# Side-chain recognition between a nanobody and a ferredoxin

A phenylalanine on a strand near the start of the chain is the most distinctive residue of this site on a ferredoxin from Pseudomonadota. Its ring belongs to a surface of mixed aliphatic, polar and charged groups.

The target sequence: MYVILTTKPDEFHTVMEDGVTSVESYDYIFYGRKRANFTIAQIDGAERITIVEDTPPNIVNKVPSKLFESFGTLEEARAELDTLTHYGSMDIELRLV

The binder is a nanobody (VHH) that starts as: EVQVVESGGGLVQPGGSLRLSCAASGFTALTRIAAMAWYRQAPGNQHERVAIILVYDSISYRDSVKGRFTISRDNAKNTGYLQMNSLKSEDTAVYYCATYATDVNDDDRTNEYWGQGTQVTVSS

Backbone model:
């Protein structure tokens, strides 16, 4: 089971804990600035995904993994990521990291 | 007491539009809403998830409604919305709002709160 996890600089980040394995990561570049990171991750036993806010008081959110849209293959996750990042036909780059 | 109340259903012709609202109330200051989702159930069928919006505005849709339905939320009002455009007869169902909330003192449990449902009927 693959999911797409998001981190936005200065807003929040997703923690890669046990049961969550990063497979591929992409920086979302909007008009020359990194606005987000999208990580395709494999869920193997993690019941919750940890997301930490990066502004005080740095709240930790434990989101049930079942609520995330999941994909059966890596190729399906890549395709979904492409559609999410090409909306609006602006100066957008999805850069593998 | 936590309450989830749907509204905005009705009878509409094919190609028409409806906007559903999901009002959630009765949460405490210790509650974090992790997600709001719309499900639907037609007679004789199981529930199916139509759309979900997560706490950081990650959104997903059932394939059959992509491009026609839009989910959103107003965090200040604890209210979610489902804008339904280009409605088809197969969209006829009772639509349920589900609110998924975590208490900051019990981060291992997510509570589910469901409304009573609102009927959407698409008929010529």
């Amino acid at each position: 089971m693959y999911v797409i996890l998001t981190t936005k600089p200065d807003e929040f980040h997703t923690v890669m804990e046990d049961g969550v394995t990063s497979v591929e990561s992409y920086d979302y570049i909007f008009y020359g600035r990194k606005r987000a990171n999208f990580t395709i991750a494999q869920i193997d036993g993690a019941e919750r995904i940890t997301i930490v806010e990066d502004t005080p008081p740095n709240i930790v959110n434990k989101v049930p993994s079942k609520l995330f849209e999941s994909f059966g293959t890596l190729e399906e996750a890549r395709a979904e990521l492409d559609t999410l990042t090409h909306y609006g036909s602006m100066d957008i780059e999805l850069r593998l990291v | 007491e936590v309450q989830v109340v749907e509204s905005g259903g009705g009878l509409v012709q094919p190609g028409g539009s409806l906007r559903l609202s999901c009002a959630a109330s009765g949460f405490t200051a210790l509650t974090r809403i992790a997600a709001m989702a719309w499900y639907r159930q037609a007679p004789g069928n199981q529930h199916e998830r139509v759309a979900i919006i997560l706490v950081y505005d990650s959104i997903s849709y059932r394939d059959s409604v992509k491009g026609r339905f839009t989910i959103s939320r107003d965090n200040a009002k604890n209210t979610g919305y489902l804008q339904m455009n280009s409605l088809k007869s197969e969209d006829t169902a009772v639509y349920y709002c589900a609110t998924y909330a975590t208490d900051v003192n019990d981060d291992d449990r997510t509570n589910e709160y469901w409304g009573q449902g609102t009927q959407v009927t698409v008929s010529s």

Numbering runs sequentially along each chain and follows no antibody convention. All structures and changes in binding are computed predictions, with nothing measured in the laboratory. Each trial makes a replacement in the template, the best design so far.

## 1. Tyr100Arg

Binder Tyr100, in CDR3, has no assignable partners because the starting design lacks a reliable pose. With arginine there, the design ranks lower. It too cannot be placed with confidence, so contacts offer no explanation.

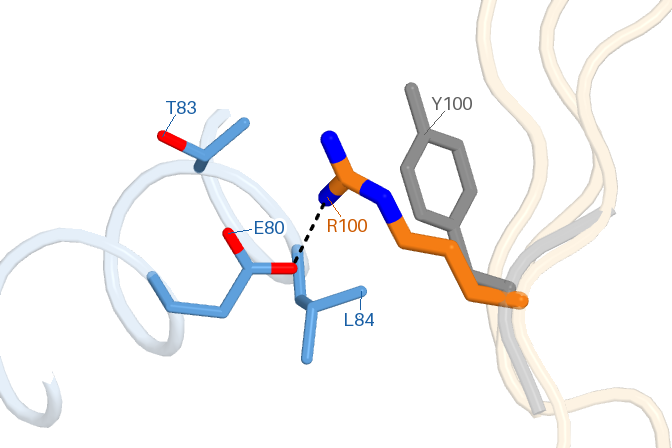
Tyr100Arg with the old binder laid onto the new pose, showing the old side chain in gray, the new in orange and target Glu80, Thr83 and Leu84 in blue. Here and below, any dashes link polar atoms that lie close in one sampled model; some don't hold up in repeat predictions, and the text doesn't count them.

## 2. Asp107Leu

Leucine replaces CDR3 Asp107, whose contacts are likewise undefined. The variant ranks higher and becomes the template. Leu107 rests against target Val60 and Lys62, where the valine and the lysine's hydrocarbon stem probably suit a nonpolar partner.

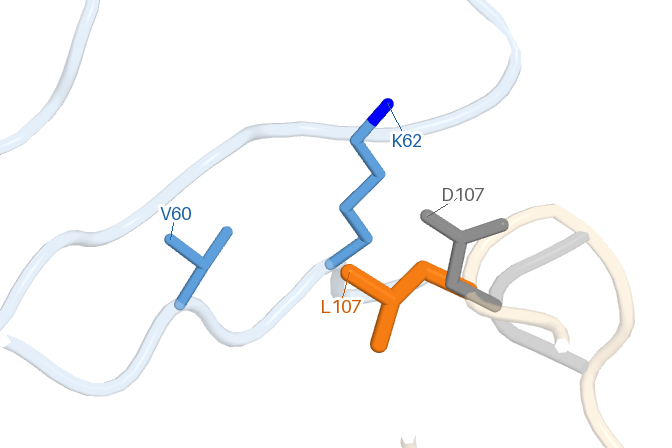
Asp107Leu with target Val60 and Lys62.

## 3. Leu54Ile

In CDR2, Leu54 lies against target Phe68. Its isomer isoleucine leaves the ranking essentially unchanged and is not kept. Ile54 reaches target Val63 and Leu67 as well, and binder Asp57 gains a salt bridge to target Lys8, but binder Tyr56 loses target Ile51 and Asn61. These shifts may cancel.

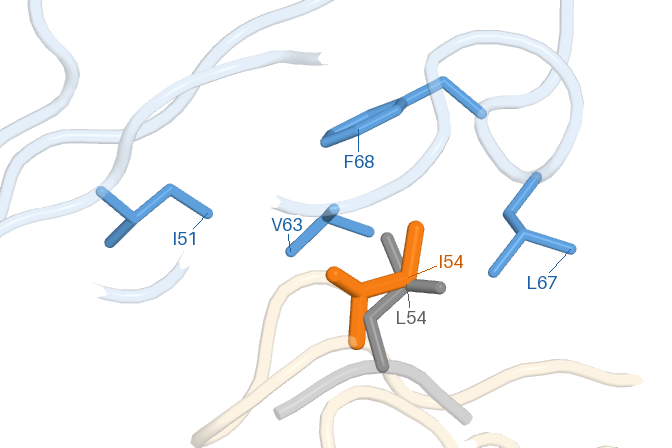
Leu54Ile with target Ile51, Val63, Leu67 and Phe68.

## 4. Tyr56Asn

CDR2 Tyr56 contacts target Phe12, Ile51, Glu53 and Asn61, with hydrogen bonds to the glutamate and asparagine. The replacement gives a poorer predicted binder. Asn56 retains only Phe12 and Ile51. Binder Asp57 pairs with target Lys8 but nears the like-charged Glu11, and binder Lys66 loses its salt bridge to target Glu80, so the cost may partly arise elsewhere.

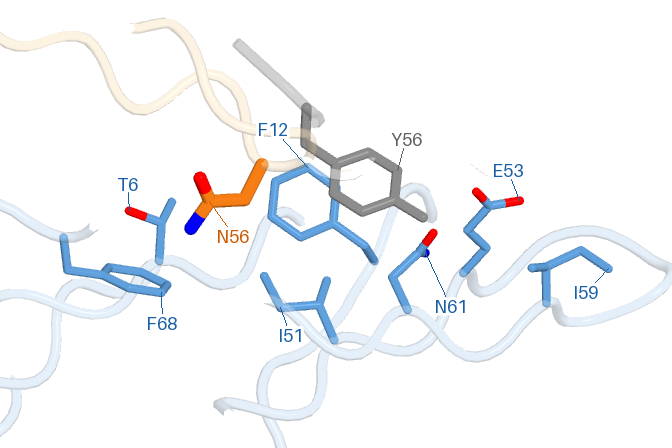
Tyr56Asn with target residues including Phe12, Ile51, Glu53 and Asn61.

## 5. Tyr100Met

In the present template, binder Tyr100 leans on target Leu67. Methionine in its place comes out far behind in the prediction, and the pose becomes uncertain. A flexible chain, though nonpolar, apparently cannot stand in for the rigid ring.

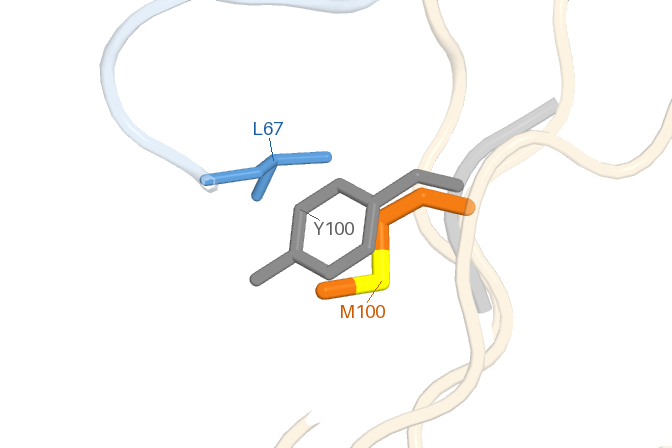
Tyr100Met with target Leu67.

## 6. Leu54Gly

Glycine removes the side chain through which binder Leu54 meets target Phe68. The design ranks far worse, with no dependable pose. Since isoleucine is tolerated, the likely need is nonpolar bulk, although glycine may also loosen CDR2.

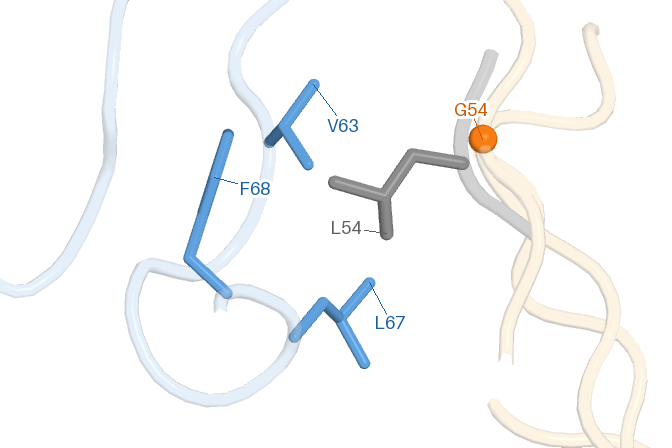
Leu54Gly with target Val63, Leu67 and Phe68.

## 7. Tyr56Pro

Proline replaces binder Tyr56, the partner of target Phe12, Ile51, Glu53 and Asn61. This variant ranks lower. Pro56 keeps only Phe12, while binder Ser60 exchanges packing for a hydrogen bond at target Glu69. Proline's constraint on the loop backbone may matter as much as the missing contacts.

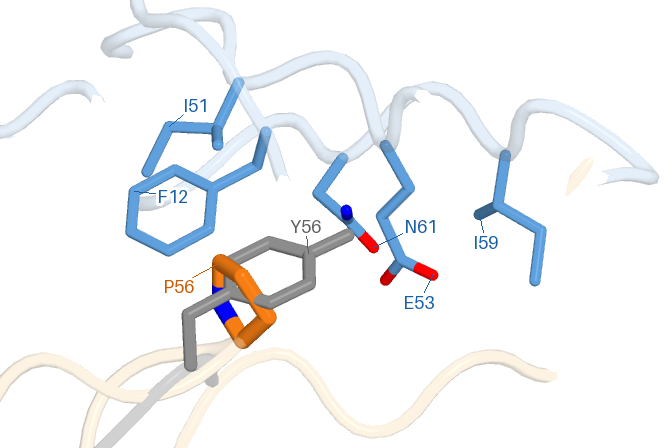
Tyr56Pro with target Phe12, Ile51, Glu53, Ile59 and Asn61.

## 8. Ala34Tyr

Ala34, in CDR1, just grazes target Val63. Enlarging it to tyrosine makes a poorer predicted binder, even though Tyr34 packs against target Val63, Pro64 and Leu67. The added contacts do not explain the loss; the ring may be too large to fit comfortably.

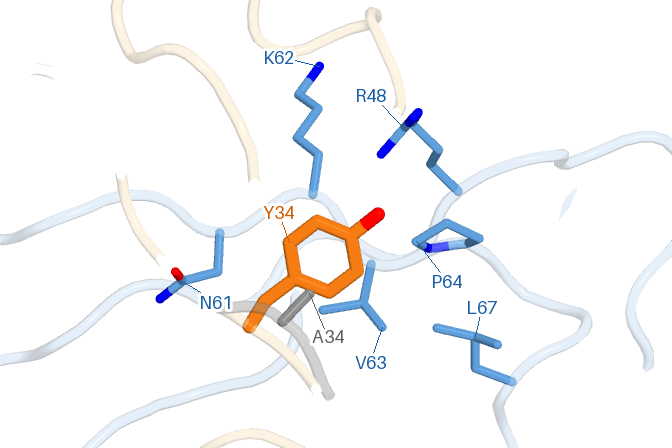
Ala34Tyr with target residues including Val63, Pro64 and Leu67.

## 9. Tyr100Ile

Isoleucine takes the place of binder Tyr100, the neighbor of target Leu67. The result ranks far lower and has no trustworthy pose. With arginine and methionine also behind, the position seems to need something particular to tyrosine, plausibly its flat aromatic face.

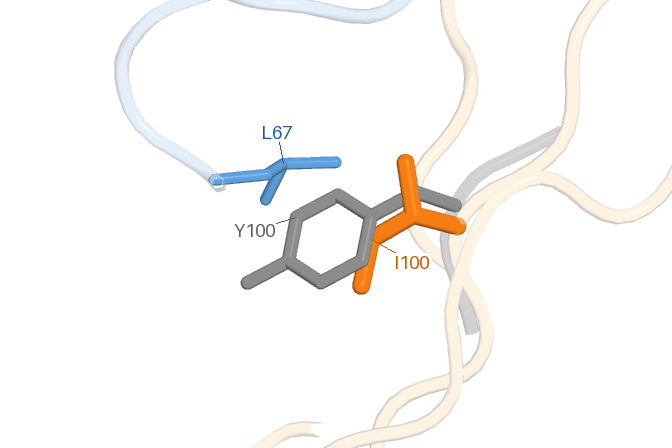
Tyr100Ile with target Leu67.

## 10. Ser58Ile

CDR2 Ser58 makes no consistent contact with the target. With isoleucine, the design comes out far ahead in the prediction and becomes the template. Ile58 settles against target Thr6 and Phe12, probably covering nonpolar surface that serine leaves open. Binder Arg32 also gains a hydrogen bond to the backbone of target Val60, and binder Leu54 reaches target Val63.

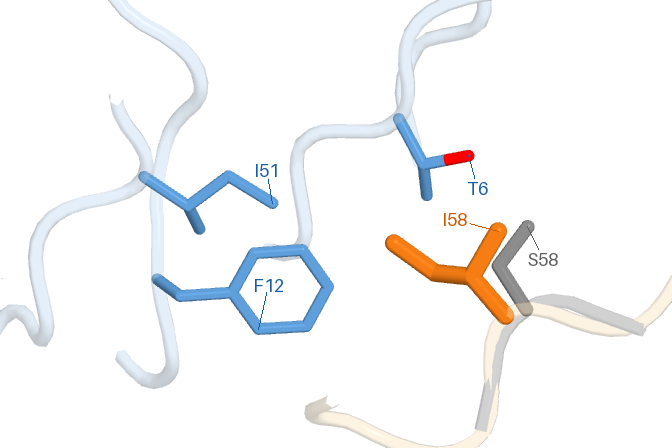
Ser58Ile with target Thr6, Phe12 and Ile51.

## 11. Arg32Ser

Serine replaces CDR1 Arg32, which donates a hydrogen bond to the backbone of target Val60. The variant ranks worse. Ser32 only brushes target Asn61, and binder Ile58 parts from target Thr6. Serine is presumably too short to reach the same backbone site.

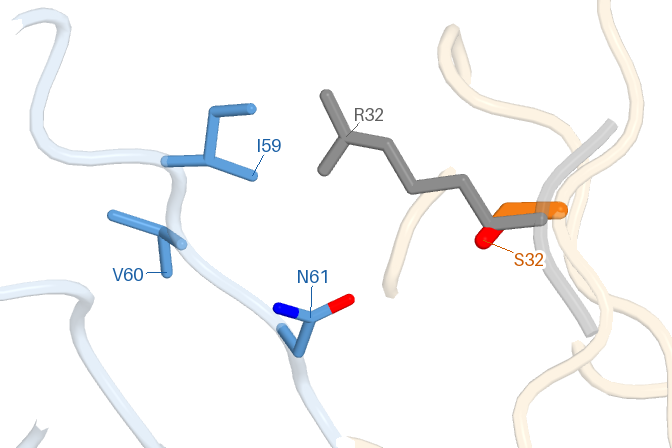
Arg32Ser with target Ile59, Val60 and Asn61.

## 12. Arg32His

Binder Arg32, with its bond to the main chain of target Val60, now becomes histidine. The prediction puts this design behind. His32 packs against target Asn61 and hydrogen-bonds to it, which apparently does not compensate for losing arginine's long reach to the backbone.

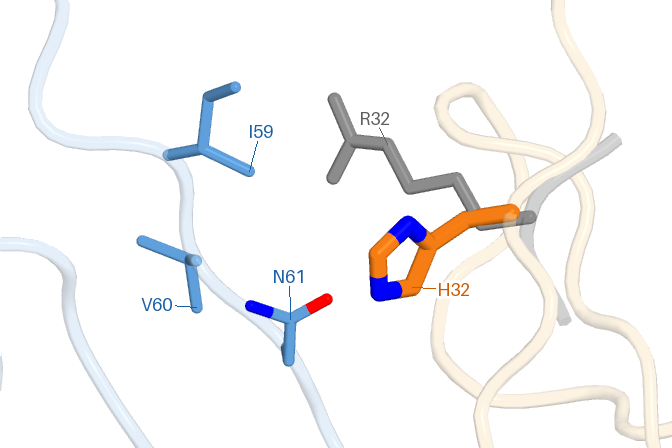
Arg32His with target Ile59, Val60 and Asn61.

## 13. Ala34Ile

Binder Ala34 has no regular target partner in this template. Isoleucine ranks higher and is carried forward. Ile34 lightly touches target Asn61, Lys62, Val63 and Pro64. Binder Arg32 adds a hydrogen bond to target Asn61, and binder Lys66 a salt bridge to target Glu69. A medium-sized side chain may seat the binder better without the crowding suspected for tyrosine.

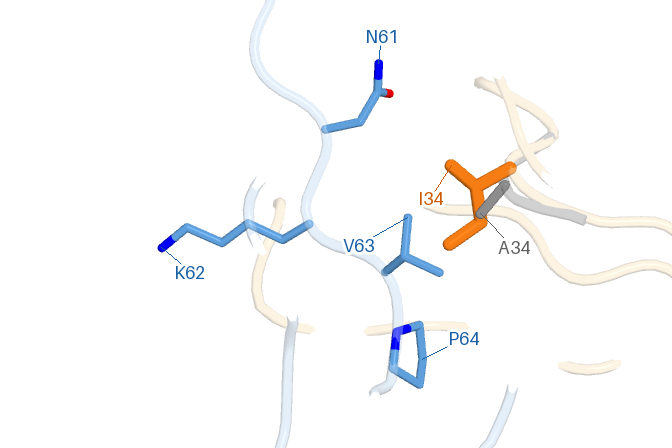
Ala34Ile with target Asn61, Lys62, Val63 and Pro64.

## 14. Ser60Asn

CDR2 Ser60 sits against target Glu69. Asparagine here yields a poorer predicted binder. Asn60 keeps the contact and adds a hydrogen bond, but binder Lys66 loses its salt bridge to the same glutamate. Trading a charged partner for a neutral one may account for the drop.

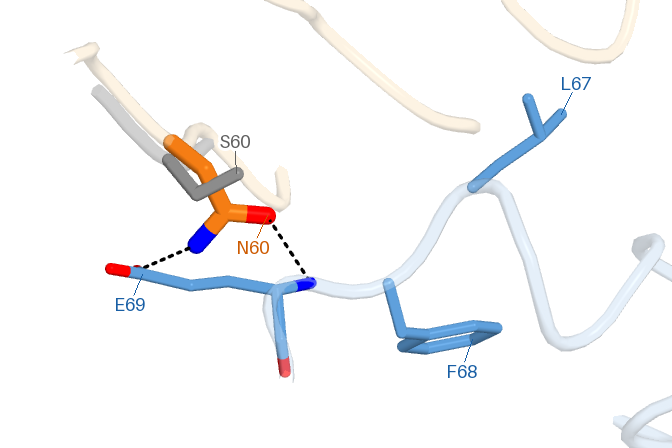
Ser60Asn with target Leu67, Phe68 and Glu69.

## 15. Leu107Glu

Glutamate replaces binder Leu107, which covers target Val60 and Lys62. The design ranks lower. Glu107 makes only glancing contact with these residues and target Arg48, although binder Leu54 gains target Leu67. Like aspartate, glutamate trails leucine, suggesting that nonpolar packing matters more here than the nearby positive charges.

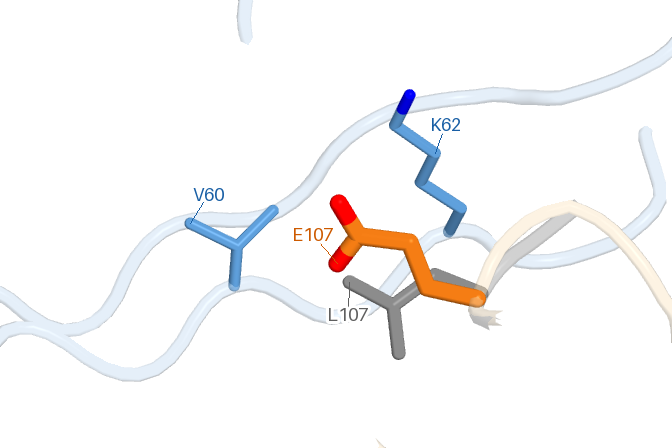
Leu107Glu with target Val60 and Lys62.

## 16. Tyr56Ala

Binder Tyr56 now packs against target Phe12, Ile51 and Glu53 and hydrogen-bonds to Glu53 and Asn61. Cut back to alanine, it ranks about level, and the template stays. Ala56 retains only Phe12, while binder Arg32 gains target Ile59. Tyrosine's extra contacts thus appear dispensable here. The asparagine and proline penalties may reflect those residues' own properties, or the earlier template, which lacks Ile34 and Ile58.

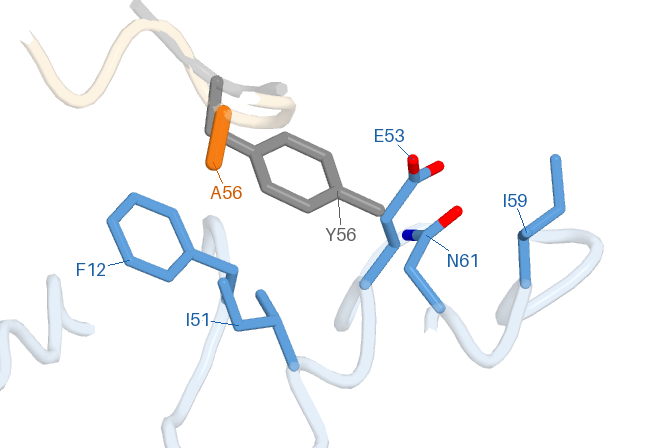
Tyr56Ala with target Phe12, Ile51, Glu53, Ile59 and Asn61.

## 17. Arg109Gly

CDR3 Arg109 scarcely meets target Arg48. Glycine makes no appreciable difference to the ranking and is not adopted. The same faint contact persists, so the arginine side chain probably contributes little.

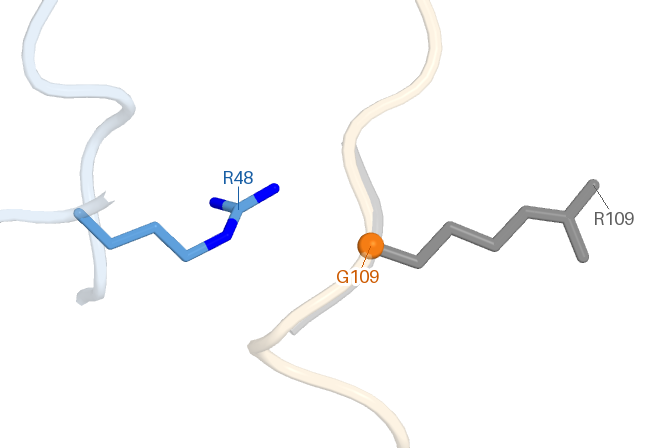
Arg109Gly with target Arg48.

## The resulting design

The best design is Ala34Ile/Ser58Ile/Asp107Leu, from trial 13. It ranks far higher than the start and has a confidently predicted interface.

Its sequence: EVQVVESGGGLVQPGGSLRLSCAASGFTALTRIIAMAWYRQAPGNQHERVAIILVYDIISYRDSVKGRFTISRDNAKNTGYLQMNSLKSEDTAVYYCATYATDVNDLDRTNEYWGQGTQVTVSS

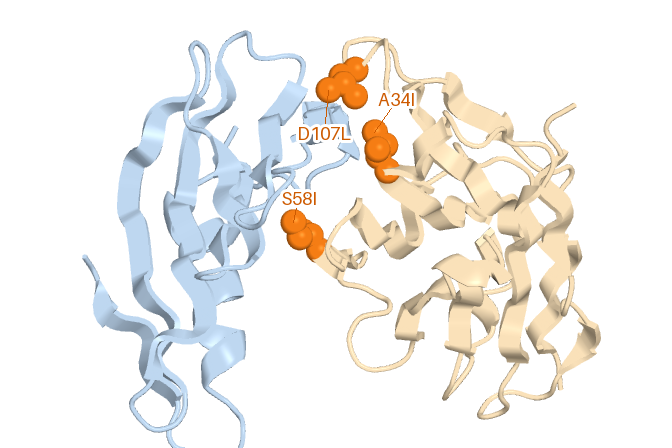
The whole final complex, with the target in pale blue, the binder in pale orange and side chains that differ from the start as orange spheres.

## What this target wants from a binder

The predictions favor branched nonpolar side chains facing the target's strands. Binder Ile58, against target Phe12, brings the largest gain. Binder Leu107 suits target Val60 and Lys62, and binder Ile34 fits lightly along target Asn61 to Pro64. The predicted pose also depends on tyrosine at binder position 100, against target Leu67, and on leucine or isoleucine at 54, against target Val63 and Phe68.

Among polar contacts, the predictions favor arginine at binder position 32, reaching the backbone of target Val60, and serine at 60, which leaves binder Lys66 paired with target Glu69. The modelled interface also has binder Arg49 hydrogen-bonded to the backbone of target Lys66 and Leu67, and binder Asp108 and Glu112 paired with target Lys62 and Lys66 respectively, though no trial tests these positions.

The replacements to avoid in the binder, by these predictions, are acids at 107, glycine at 54, tyrosine at 34, serine or histidine at 32, asparagine at 60, asparagine or proline at 56, and arginine, methionine or isoleucine at 100. Alanine at 56 and glycine at 109 are tolerated. An abundance of contacts is by itself a poor guide to which side chains the predictions favor.